# Fitting a nanobody to an ABM domain-containing protein

How can a binder cover an exposed aromatic ring while accommodating the charged side chains around it? That is the problem on this ABM domain-containing protein from Verrucomicrobiota, where a helix displays a phenylalanine among small residues, glutamates and a lysine. All structures here, and all verdicts on whether a swap strengthens, weakens or maintains binding, are computed rather than measured.

Target: MVNVIVILEIDPARVDEFLEVITFNAAESVKEPGCTRFEVNRQFEQPNLFALSEQYLDQAAMEAHYQTPHFAQWKEKSATGFVLKRWAVKGPVLD

Starting nanobody: EVQLVESGGGLVQPGGSLTLSCAASGFISSLDNWAWYRQAPGKKRELVAGILPRGTTIYMDSVKGRFTISRDNAKNSVYLQMNSLRAEDTAVYYCATFRASWTSSGVRIEYELWGQGTLVTVSS

This is the structural model for those sequences.
Amino acid sequence: MVNVIVILEIDPARVDEFLEVITFNAAESVKEPGCTRFEVNRQFEQPNLFALSEQYLDQAAMEAHYQTPHFAQWKEKSATGFVLKRWAVKGPVLD
Amino acid sequence: EVQLVESGGGLVQPGGSLTLSCAASGFISSLDNWAWYRQAPGKKRELVAGILPRGTTIYMDSVKGRFTISRDNAKNSVYLQMNSLRAEDTAVYYCATFRASWTSSGVRIEYELWGQGTLVTVSS
């Protein structure tokens, strides 16, 4: 199992747009045979701070996700400016 | 049971235009997503365009600027205007509608409907 955790600071004026776009990407992602989880958390006291919690069967499944049209669309939309900051951790689940 | 029916496919020359339509036989909520997918021979089905509940549109890179997705909630319909068609656009085009929601366990597809597909052939 490979986990991906992404922390996102979203433009406060565009949070609703972000939520709609990430919901669509998440919906397409869970249709991938190798994607087993796609979750979004919103920070309690900072409502424009979010975490994505993704899980894939293996590294090949994660890399296949990055080749999808819906990932490309997510990446393009996020580059239009609603993502202010991004930080990611990707790797195998440690025993 | 609600069904989706695509129409408007056909044979067209390179540089030509087509409008695809997809009509539901019953009510589709304004909260639902609509999308067009395509599948060329020997390839996997790929997302072409989406239109989200708030009107946000999404396009794959190769069709951006050439294709336009739109929806008419009163007619339970979605459209794909395809301009400047190329040979690589040859595929069976499918419309789909789906609703996704957030749960404590992540995103869930509440339901999903697919059309039967309409063939678009771009050739001279």
């Amino acid at each position: 199992m490979v986990n991906v955790i992404v922390i996102l600071e979203i433009d406060p004026a565009r949070v609703d747009e972000f939520l709609e776009v990430i919901t669509f990407n998440a919906a397409e992602s869970v249709k991938e045979p190798g994607c087993t989880r796609f979750e979004v958390n919103r920070q309690f006291e900072q409502p424009n701070l979010f975490a994505l919690s993704e899980q894939y069967l293996d590294q090949a499944a994660m890399e296949a996700h990055y080749q999808t049209p819906h990932f490309a669309q997510w990446k393009e939309k996020s580059a239009t400016g609603f993502v202010l900051k991004r930080w990611a951790v990707k790797g195998p689940v440690l025993d | 049971e609600v069904q989706l029916v695509e129409s408007g496919g056909g044979l067209v020359q390179p540089g030509g235009s087509l409008t695809l339509s997809c009509a539901a036989s019953g009510f589709i909520s304004s909260l639902d997503n609509w999308a067009w997918y395509r599948q060329a021979p020997g390839k996997k089905r790929e997302l072409v365009a989406g239109i989200l509940p708030r009107g946000t549109t999404i396009y794959m890179d190769s069709v951006k600027g050439r294709f336009t997705i739109s929806r008419d909630n009163a007619k339970n319909s979605v459209y794909l205007q395809m301009n400047s068609l190329r040979a690589e656009d040859t595929a069976v085009y499918y419309c789909a509608t789906f609703r996704a929601s957030w749960t404590s366990s992540g995103v869930r597809i509440e339901y999903e409907l697919w059309g039967q597909g309409t063939l678009v052939t771009v050739s001279s």

Numbering is sequential along each chain, without an antibody numbering scheme. Target residues are marked as such; all others belong to the nanobody.

## Mutant 1: G to K at position 50, S to D at position 105

Q: What do charges at two peripheral contacts do?

A: Predicted affinity is far lower than for the starting design, which stays. G50 only grazes target F24, and S105 target R37 and E39. The mutant has no reliable pose, but lysine may crowd the ring, or aspartate may repel the glutamate.

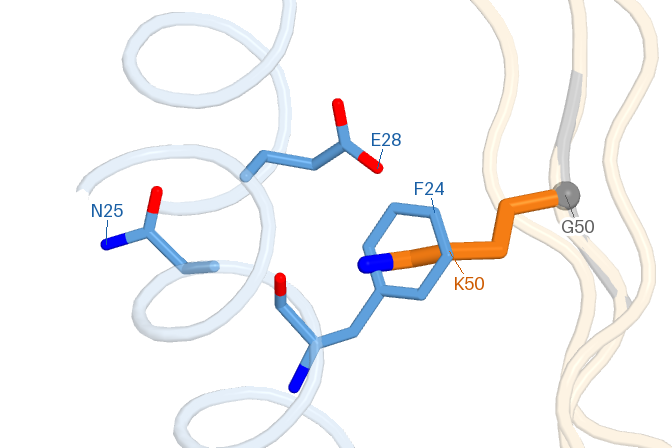
G to K at position 50, laid onto the earlier pose near target F24, N25 and E28, with the old residue gray, the new orange and the target's blue. The close-ups each come from a single predicted structure, whose polar contacts are dashed; the description keeps to bonds found in a majority of the models.

## Mutant 2: N to F at position 33, V to L at position 107

Q: How does more hydrophobic bulk in CDR1 and CDR3 fare?

A: Predicted affinity increases, making this the best design so far. N33 touched target F24; F33 also reaches target E20 and T23. L107 keeps target A26 and A27 but loses target V30 and a backbone hydrogen bond to target F38. Broader coverage of the helix by F33 plausibly explains the gain, though neither swap is tested alone.

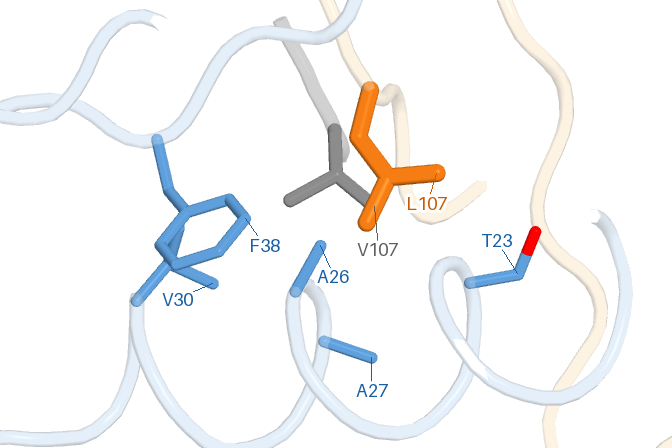
V to L at position 107, beside target T23, A26, A27, V30 and F38.

## Mutant 3: T to Y at position 57, G to R at position 106

Q: With F33 and L107 carried forward, what do these larger side chains change?

A: The pair is predicted to be neutral and is not kept. Position 57 bonds to target K77 through its backbone, which tyrosine preserves. R106 adds a salt bridge to target E39, and S105 a backbone bond to target V40. The contacts leave the lack of benefit unexplained.

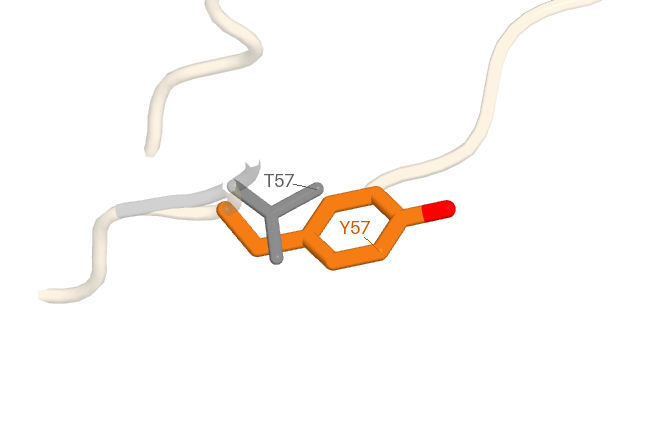
T to Y at position 57, with no target residue near enough to draw.

## Mutant 4: F to L at position 33, L to P at position 52

Q: Are these nonpolar residues interchangeable?

A: The mutant ranks far lower and is dropped. F33 and L52 both lie against target E20 and F24, and their replacements cannot be placed confidently. Leucine lacks the flat ring, and proline may distort CDR2.

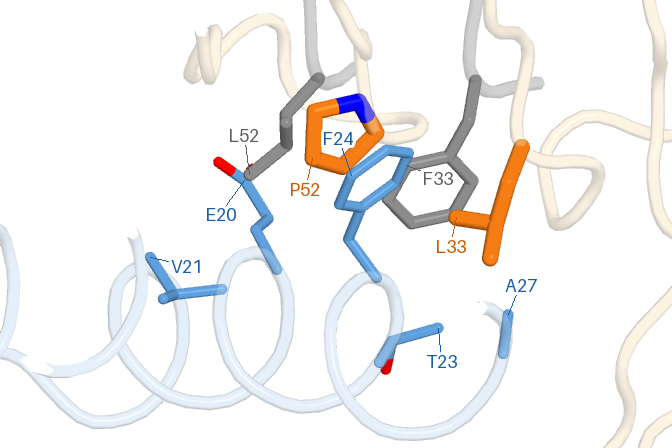
F to L at position 33 and L to P at position 52, near target E20, V21, T23 and F24.

## Mutant 5: F to E at position 33, R to L at position 54

Q: What follows from making the nanobody more negative?

A: Predicted affinity decreases sharply, and no dependable pose emerges. Both original residues touch target E20, and R54 also meets target D16. Adding a carboxylate while removing a positive charge probably suits this acidic patch poorly.

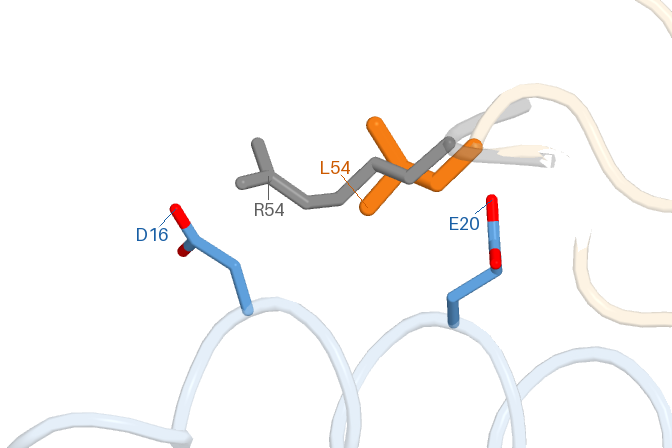
R to L at position 54, near target D16 and E20.

## Mutant 6: A to Y at position 35, R to N at position 54

Q: What if one side chain grows while another shrinks?

A: This is expected to hurt greatly. A35 already rests against target F24, so tyrosine may lack room, while asparagine gives up arginine's reach and charge near target D16. The new contacts are uncertain.

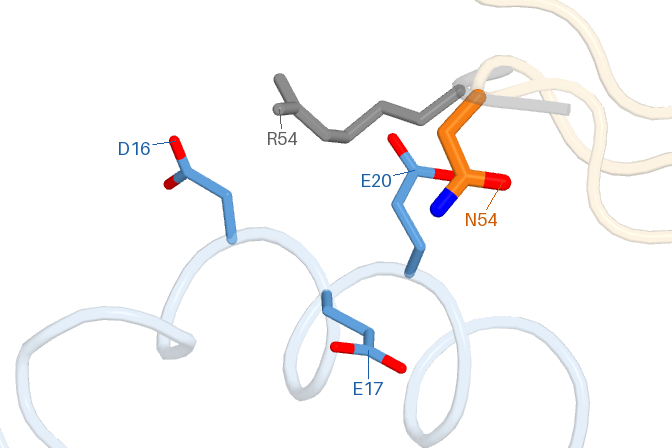
R to N at position 54, near target D16, E17 and E20.

## Mutant 7: P to Y at position 53, S to N at position 105

Q: How much do this proline and serine matter?

A: Predicted affinity is about unchanged, so both stay. Y53 retains proline's contact with target E20 and adds a backbone hydrogen bond to it, while N105 loses a faint touch on target E39. Elsewhere, Y59 loses its bond to target Q73, so gains and losses may cancel.

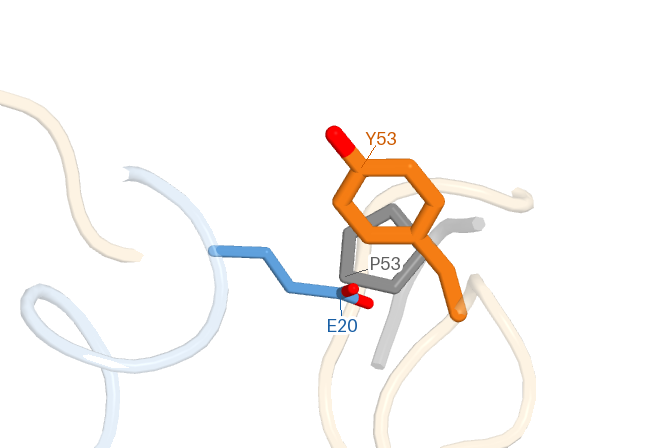
P to Y at position 53, beside target E20.

## Mutant 8: R to E at position 54, I to V at position 58

Q: How does CDR2 take a charge reversal and the loss of one carbon?

A: The pair is predicted to be strongly deleterious. No trustworthy pose results, but glutamate would face the like charges of target D16 and E20. Valine may also loosen isoleucine's fit against target F24 and Q73.

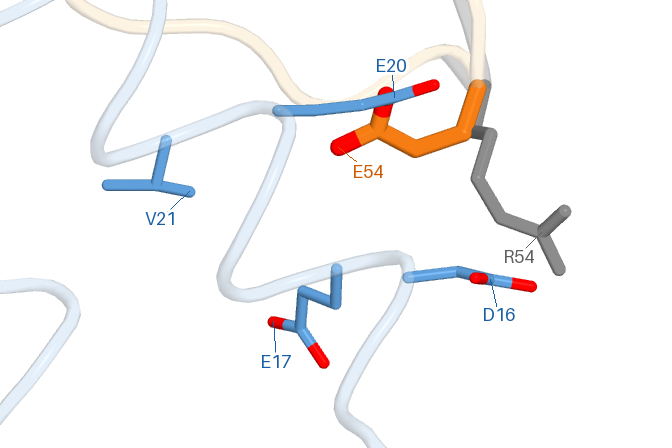
R to E at position 54, laid onto the earlier pose near target D16, E17, E20 and V21.

## Mutant 9: F to H at position 98, E to Q at position 112

Q: What happens when shapes stay similar but chemistry changes?

A: Predicted affinity is much lower, with the pose unresolved. F98 covers target F24 and A27, a nonpolar surface that histidine may suit less well. Glutamine cannot reproduce the salt bridge from E112 to target K31, though whether that matters cannot be separated here.

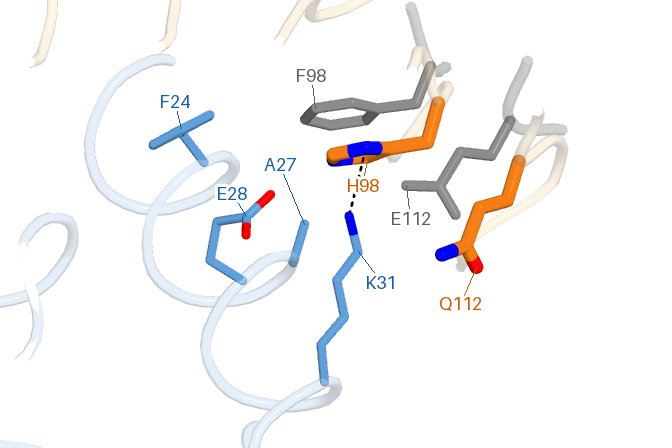
F to H at position 98 and E to Q at position 112, near target F24, A27, E28 and K31.

## Mutant 10: F to Y at position 33, L to D at position 52

Q: How are a hydroxyl and a carboxylate received beside the helix?

A: The mutant ranks far lower and has no settled pose. L52 contacts target E20, V21 and F24, so aspartate would put a charge between an acid and nonpolar groups. Tyrosine's hydroxyl might also be buried without a partner.

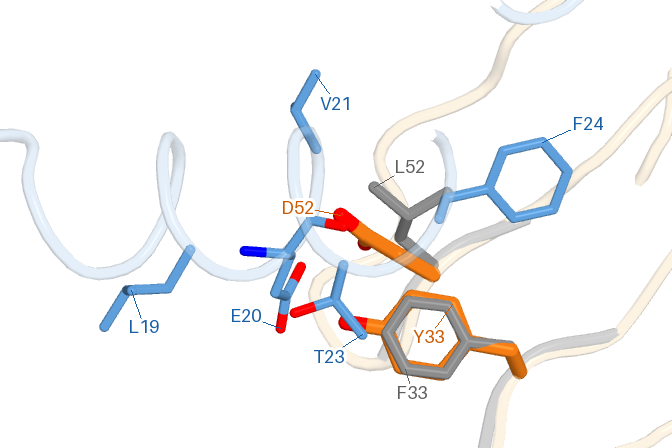
F to Y at position 33 and L to D at position 52, laid onto the earlier pose near target E20, V21, T23 and F24.

## Mutant 11: L to I at position 52, G to A at position 106

Q: Do two conservative swaps shift the ranking?

A: It stays about level, and neither is kept. I52 holds target E20 and F24 but loses target V21, hinting that this contact is dispensable. A106 loses glycine's slight touch on target E39. R54 gains a salt bridge to target E20, perhaps offsetting its lost contact with target D16.

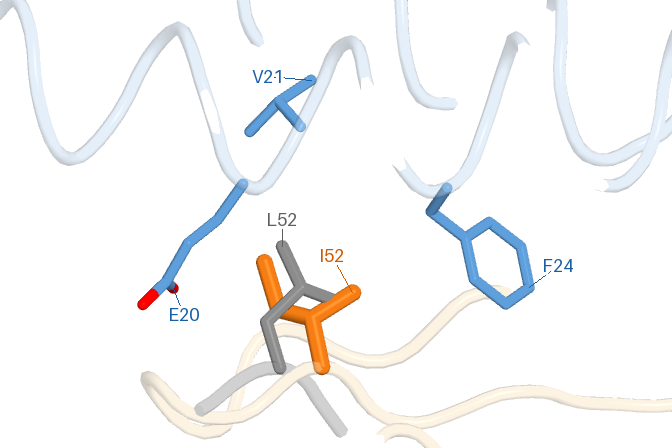
L to I at position 52, beside target E20, V21 and F24.

## Mutant 12: F to K at position 33, E to Y at position 112

Q: What comes of trading a ring for a charge, and a charge for a ring?

A: Predicted affinity decreases steeply. Lysine might seem a partner for target E20, but position 33 also covers target T23 and F24, where burying a charge is probably costly. Tyrosine removes the salt bridge to target K31; without a reliable pose, its share is unknown.

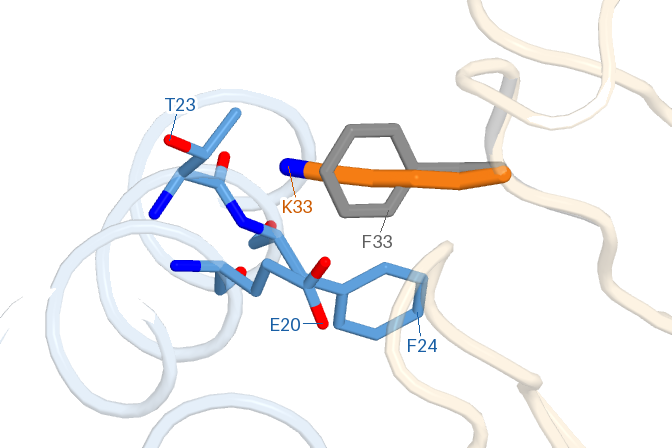
F to K at position 33, laid onto the earlier pose near target E20, T23 and F24.

## Mutant 13: F to M at position 33, P to I at position 53

Q: How do open hydrophobic chains compare with rings?

A: These swaps are expected to hurt. Flexible methionine may cover target T23 and F24 less effectively than phenylalanine, and isoleucine removes proline's backbone restraint beside target E20. The pose is too uncertain to confirm either idea.

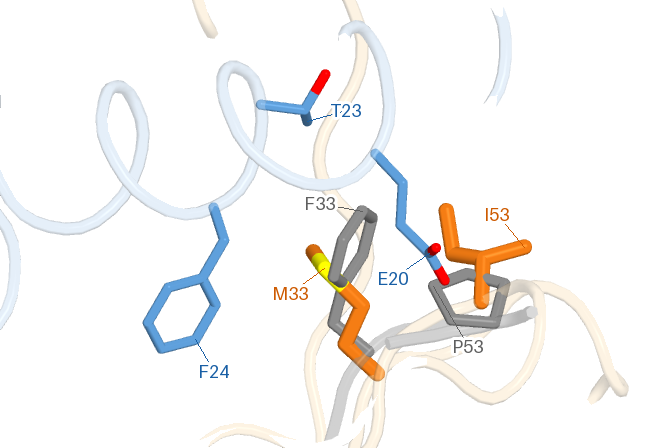
F to M at position 33 and P to I at position 53, near target E20, T23 and F24.

## Mutant 14: P to E at position 53, S to N at position 104

Q: What do these polar loop replacements do?

A: Predicted affinity is lower, and the mutant cannot be placed with confidence. S104 has no lasting target contact, whereas P53 lies against target E20, so repulsion between glutamates is the likelier cause.

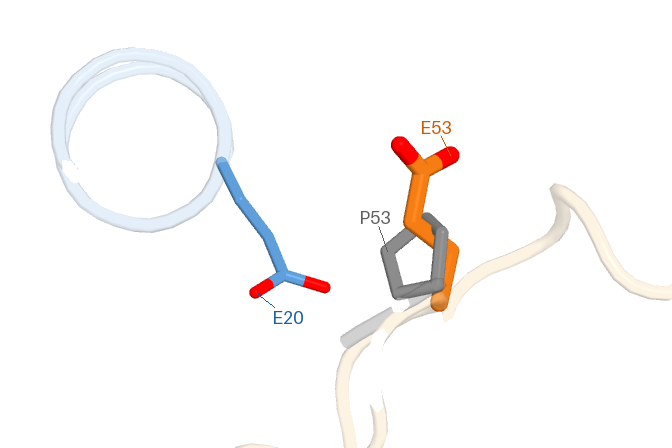
P to E at position 53, near target E20.

## Mutant 15: R to K at position 54, L to F at position 107

Q: What if one swap preserves charge and the other hydrophobicity?

A: The mutant ranks lower. K54 forms a salt bridge with target D16 and keeps the backbone bond to target E20, while F107 adds target V30 to leucine's contacts. However, F33 loses target E20. That may contribute, but the contacts do not clearly explain the decline.

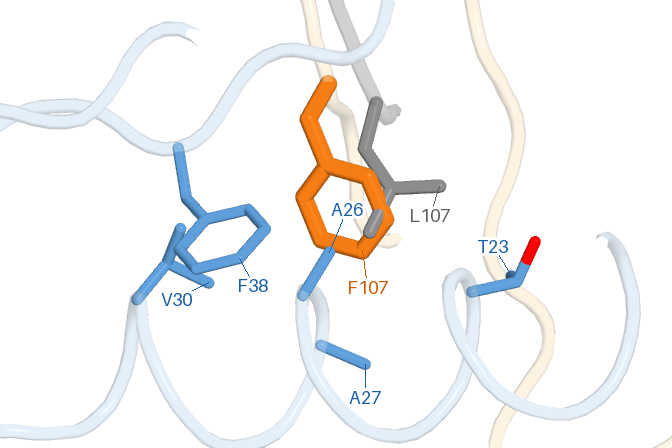
L to F at position 107, beside target T23, A26, A27, V30 and F38.

## Mutant 16: F to H at position 33, I to Y at position 58

Q: How do polar rings fare around target F24?

A: They are predicted to be highly deleterious, leaving no credible pose. Both original residues give target F24 nonpolar cover. Histidine is harder to strip of water, and tyrosine may overfill the space beside target F24 and Q73.

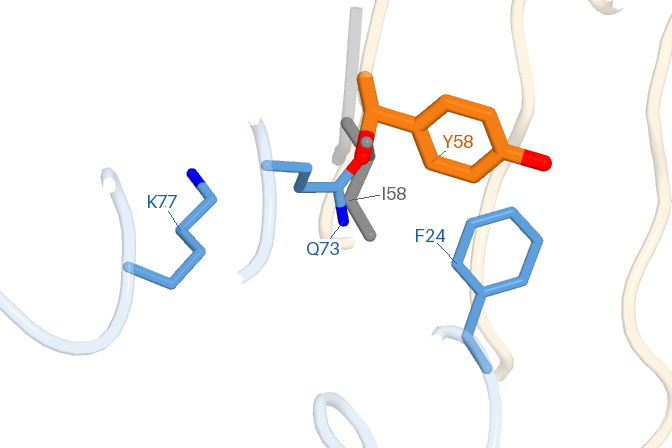
I to Y at position 58, near target F24, Q73 and K77.

## Mutant 17: F to W at position 33, T to I at position 57

Q: What does a larger ring do alongside a greasier position 57?

A: Predicted affinity decreases, so mutant 2 remains the best design so far. W33 trades target E20 for target A27, while F98 loses target F24 and A27, suggesting that tryptophan displaces its neighbour. I57 also loses the backbone bond to target K77.

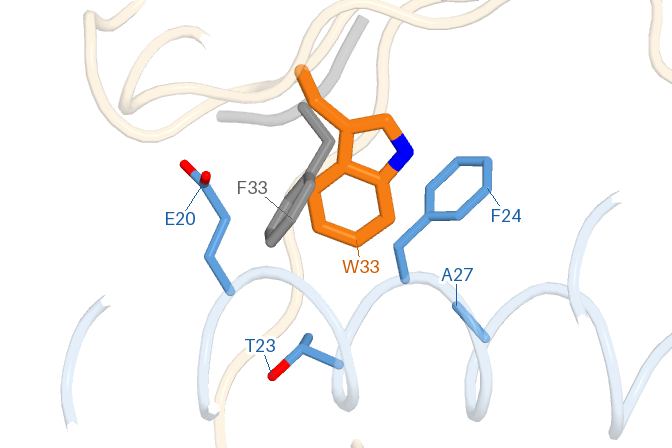
F to W at position 33, beside target E20, T23, F24 and A27.

## Mutant 18: L to G at position 52, E to W at position 112

Q: What results from deleting a side chain and replacing an acid with a large ring?

A: Predicted affinity is far higher, and this becomes the best design so far. W112 exchanges the salt bridge for packing against target A27 and K31; a broad ring suits alanine's methyl group and lysine's hydrocarbon stem.

G52 scarcely reaches target E20 and F24, but T56 now rests against target E20 and hydrogen-bonds to it through backbone and side chain. Removing leucine may let CDR2 settle there, at the price of contacts with target Q73 and K77. Neither swap can be credited alone.

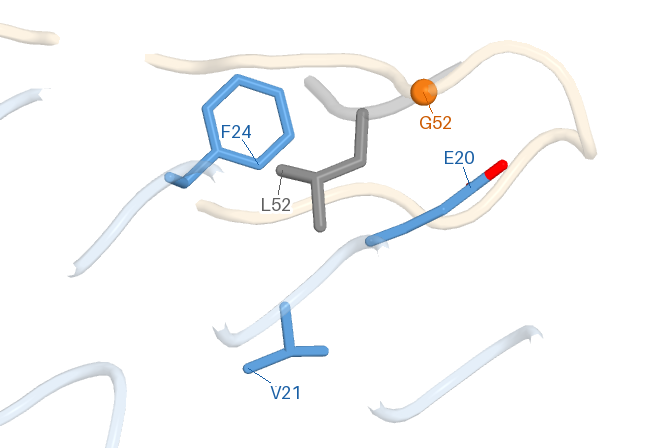
L to G at position 52, beside target E20, V21 and F24.

## Mutant 19: G to Y at position 52, S to L at position 105

Q: With W112 carried forward, what does added bulk at these two positions do?

A: The mutant ranks far lower and is discarded. Y52 contacts target E20, V21 and F24, but T56 loses its hydrogen bonds to target E20. L105 preserves serine's backbone bond to target N41, so tyrosine disturbing CDR2 is the more plausible cause.

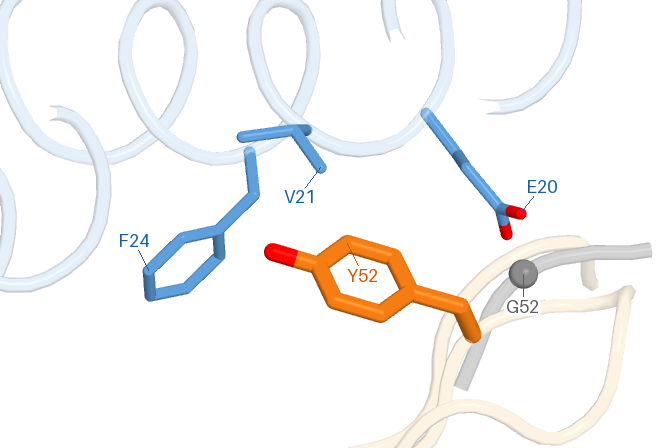
G to Y at position 52, beside target E20, V21 and F24.

## The resulting design

Mutant 18 is the overall best, with a confidently modelled interface and far higher predicted affinity than the start. It carries N to F at position 33, L to G at position 52, V to L at position 107 and E to W at position 112.

Final nanobody: EVQLVESGGGLVQPGGSLTLSCAASGFISSLDFWAWYRQAPGKKRELVAGIGPRGTTIYMDSVKGRFTISRDNAKNSVYLQMNSLRAEDTAVYYCATFRASWTSSGLRIEYWLWGQGTLVTVSS

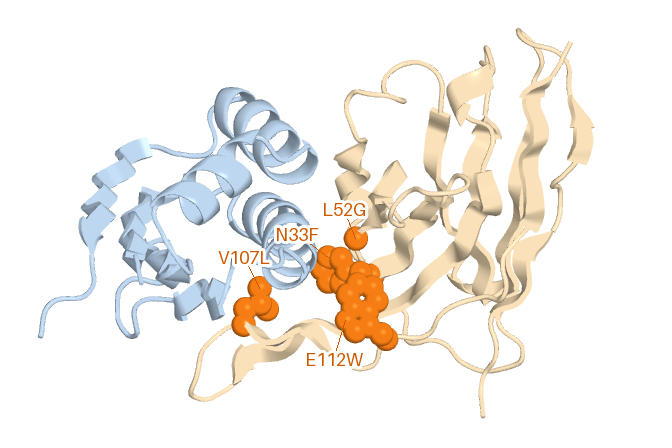
The final complex, with the target pale blue, the nanobody pale orange and side chains that differ from the start as orange spheres.

## What this target wants

Because swaps come in pairs, preferences at single positions are inferences. The predictions favor nonpolar cover for target F24, supplied by F33, I58 and F98. Every mutant replacing F33 ranks lower, whether the newcomer is aliphatic, charged or another ring.

Near target D16 and E20, they favor arginine at position 54 and a compact position 52, where glycine accompanies hydrogen bonding by T56. Farther along the helix, they favor W112 against target A27 and K31, with Y37 hydrogen-bonding to target E28 and K31.

In the final model, hydrophobic W102 and L107 reach the strand around target V40, and I109 covers target T23, A26 and A27. On the other flank, the backbone of T57 bonds to target K77, and K64 pairs with target E76.

The predictions argue against acids at positions 33 and 52 to 54, and against crowding target F24 with large side chains at positions 35, 50, 52 or 58. An extra contact or salt bridge does not by itself signal higher predicted affinity, so check what its neighbours lose.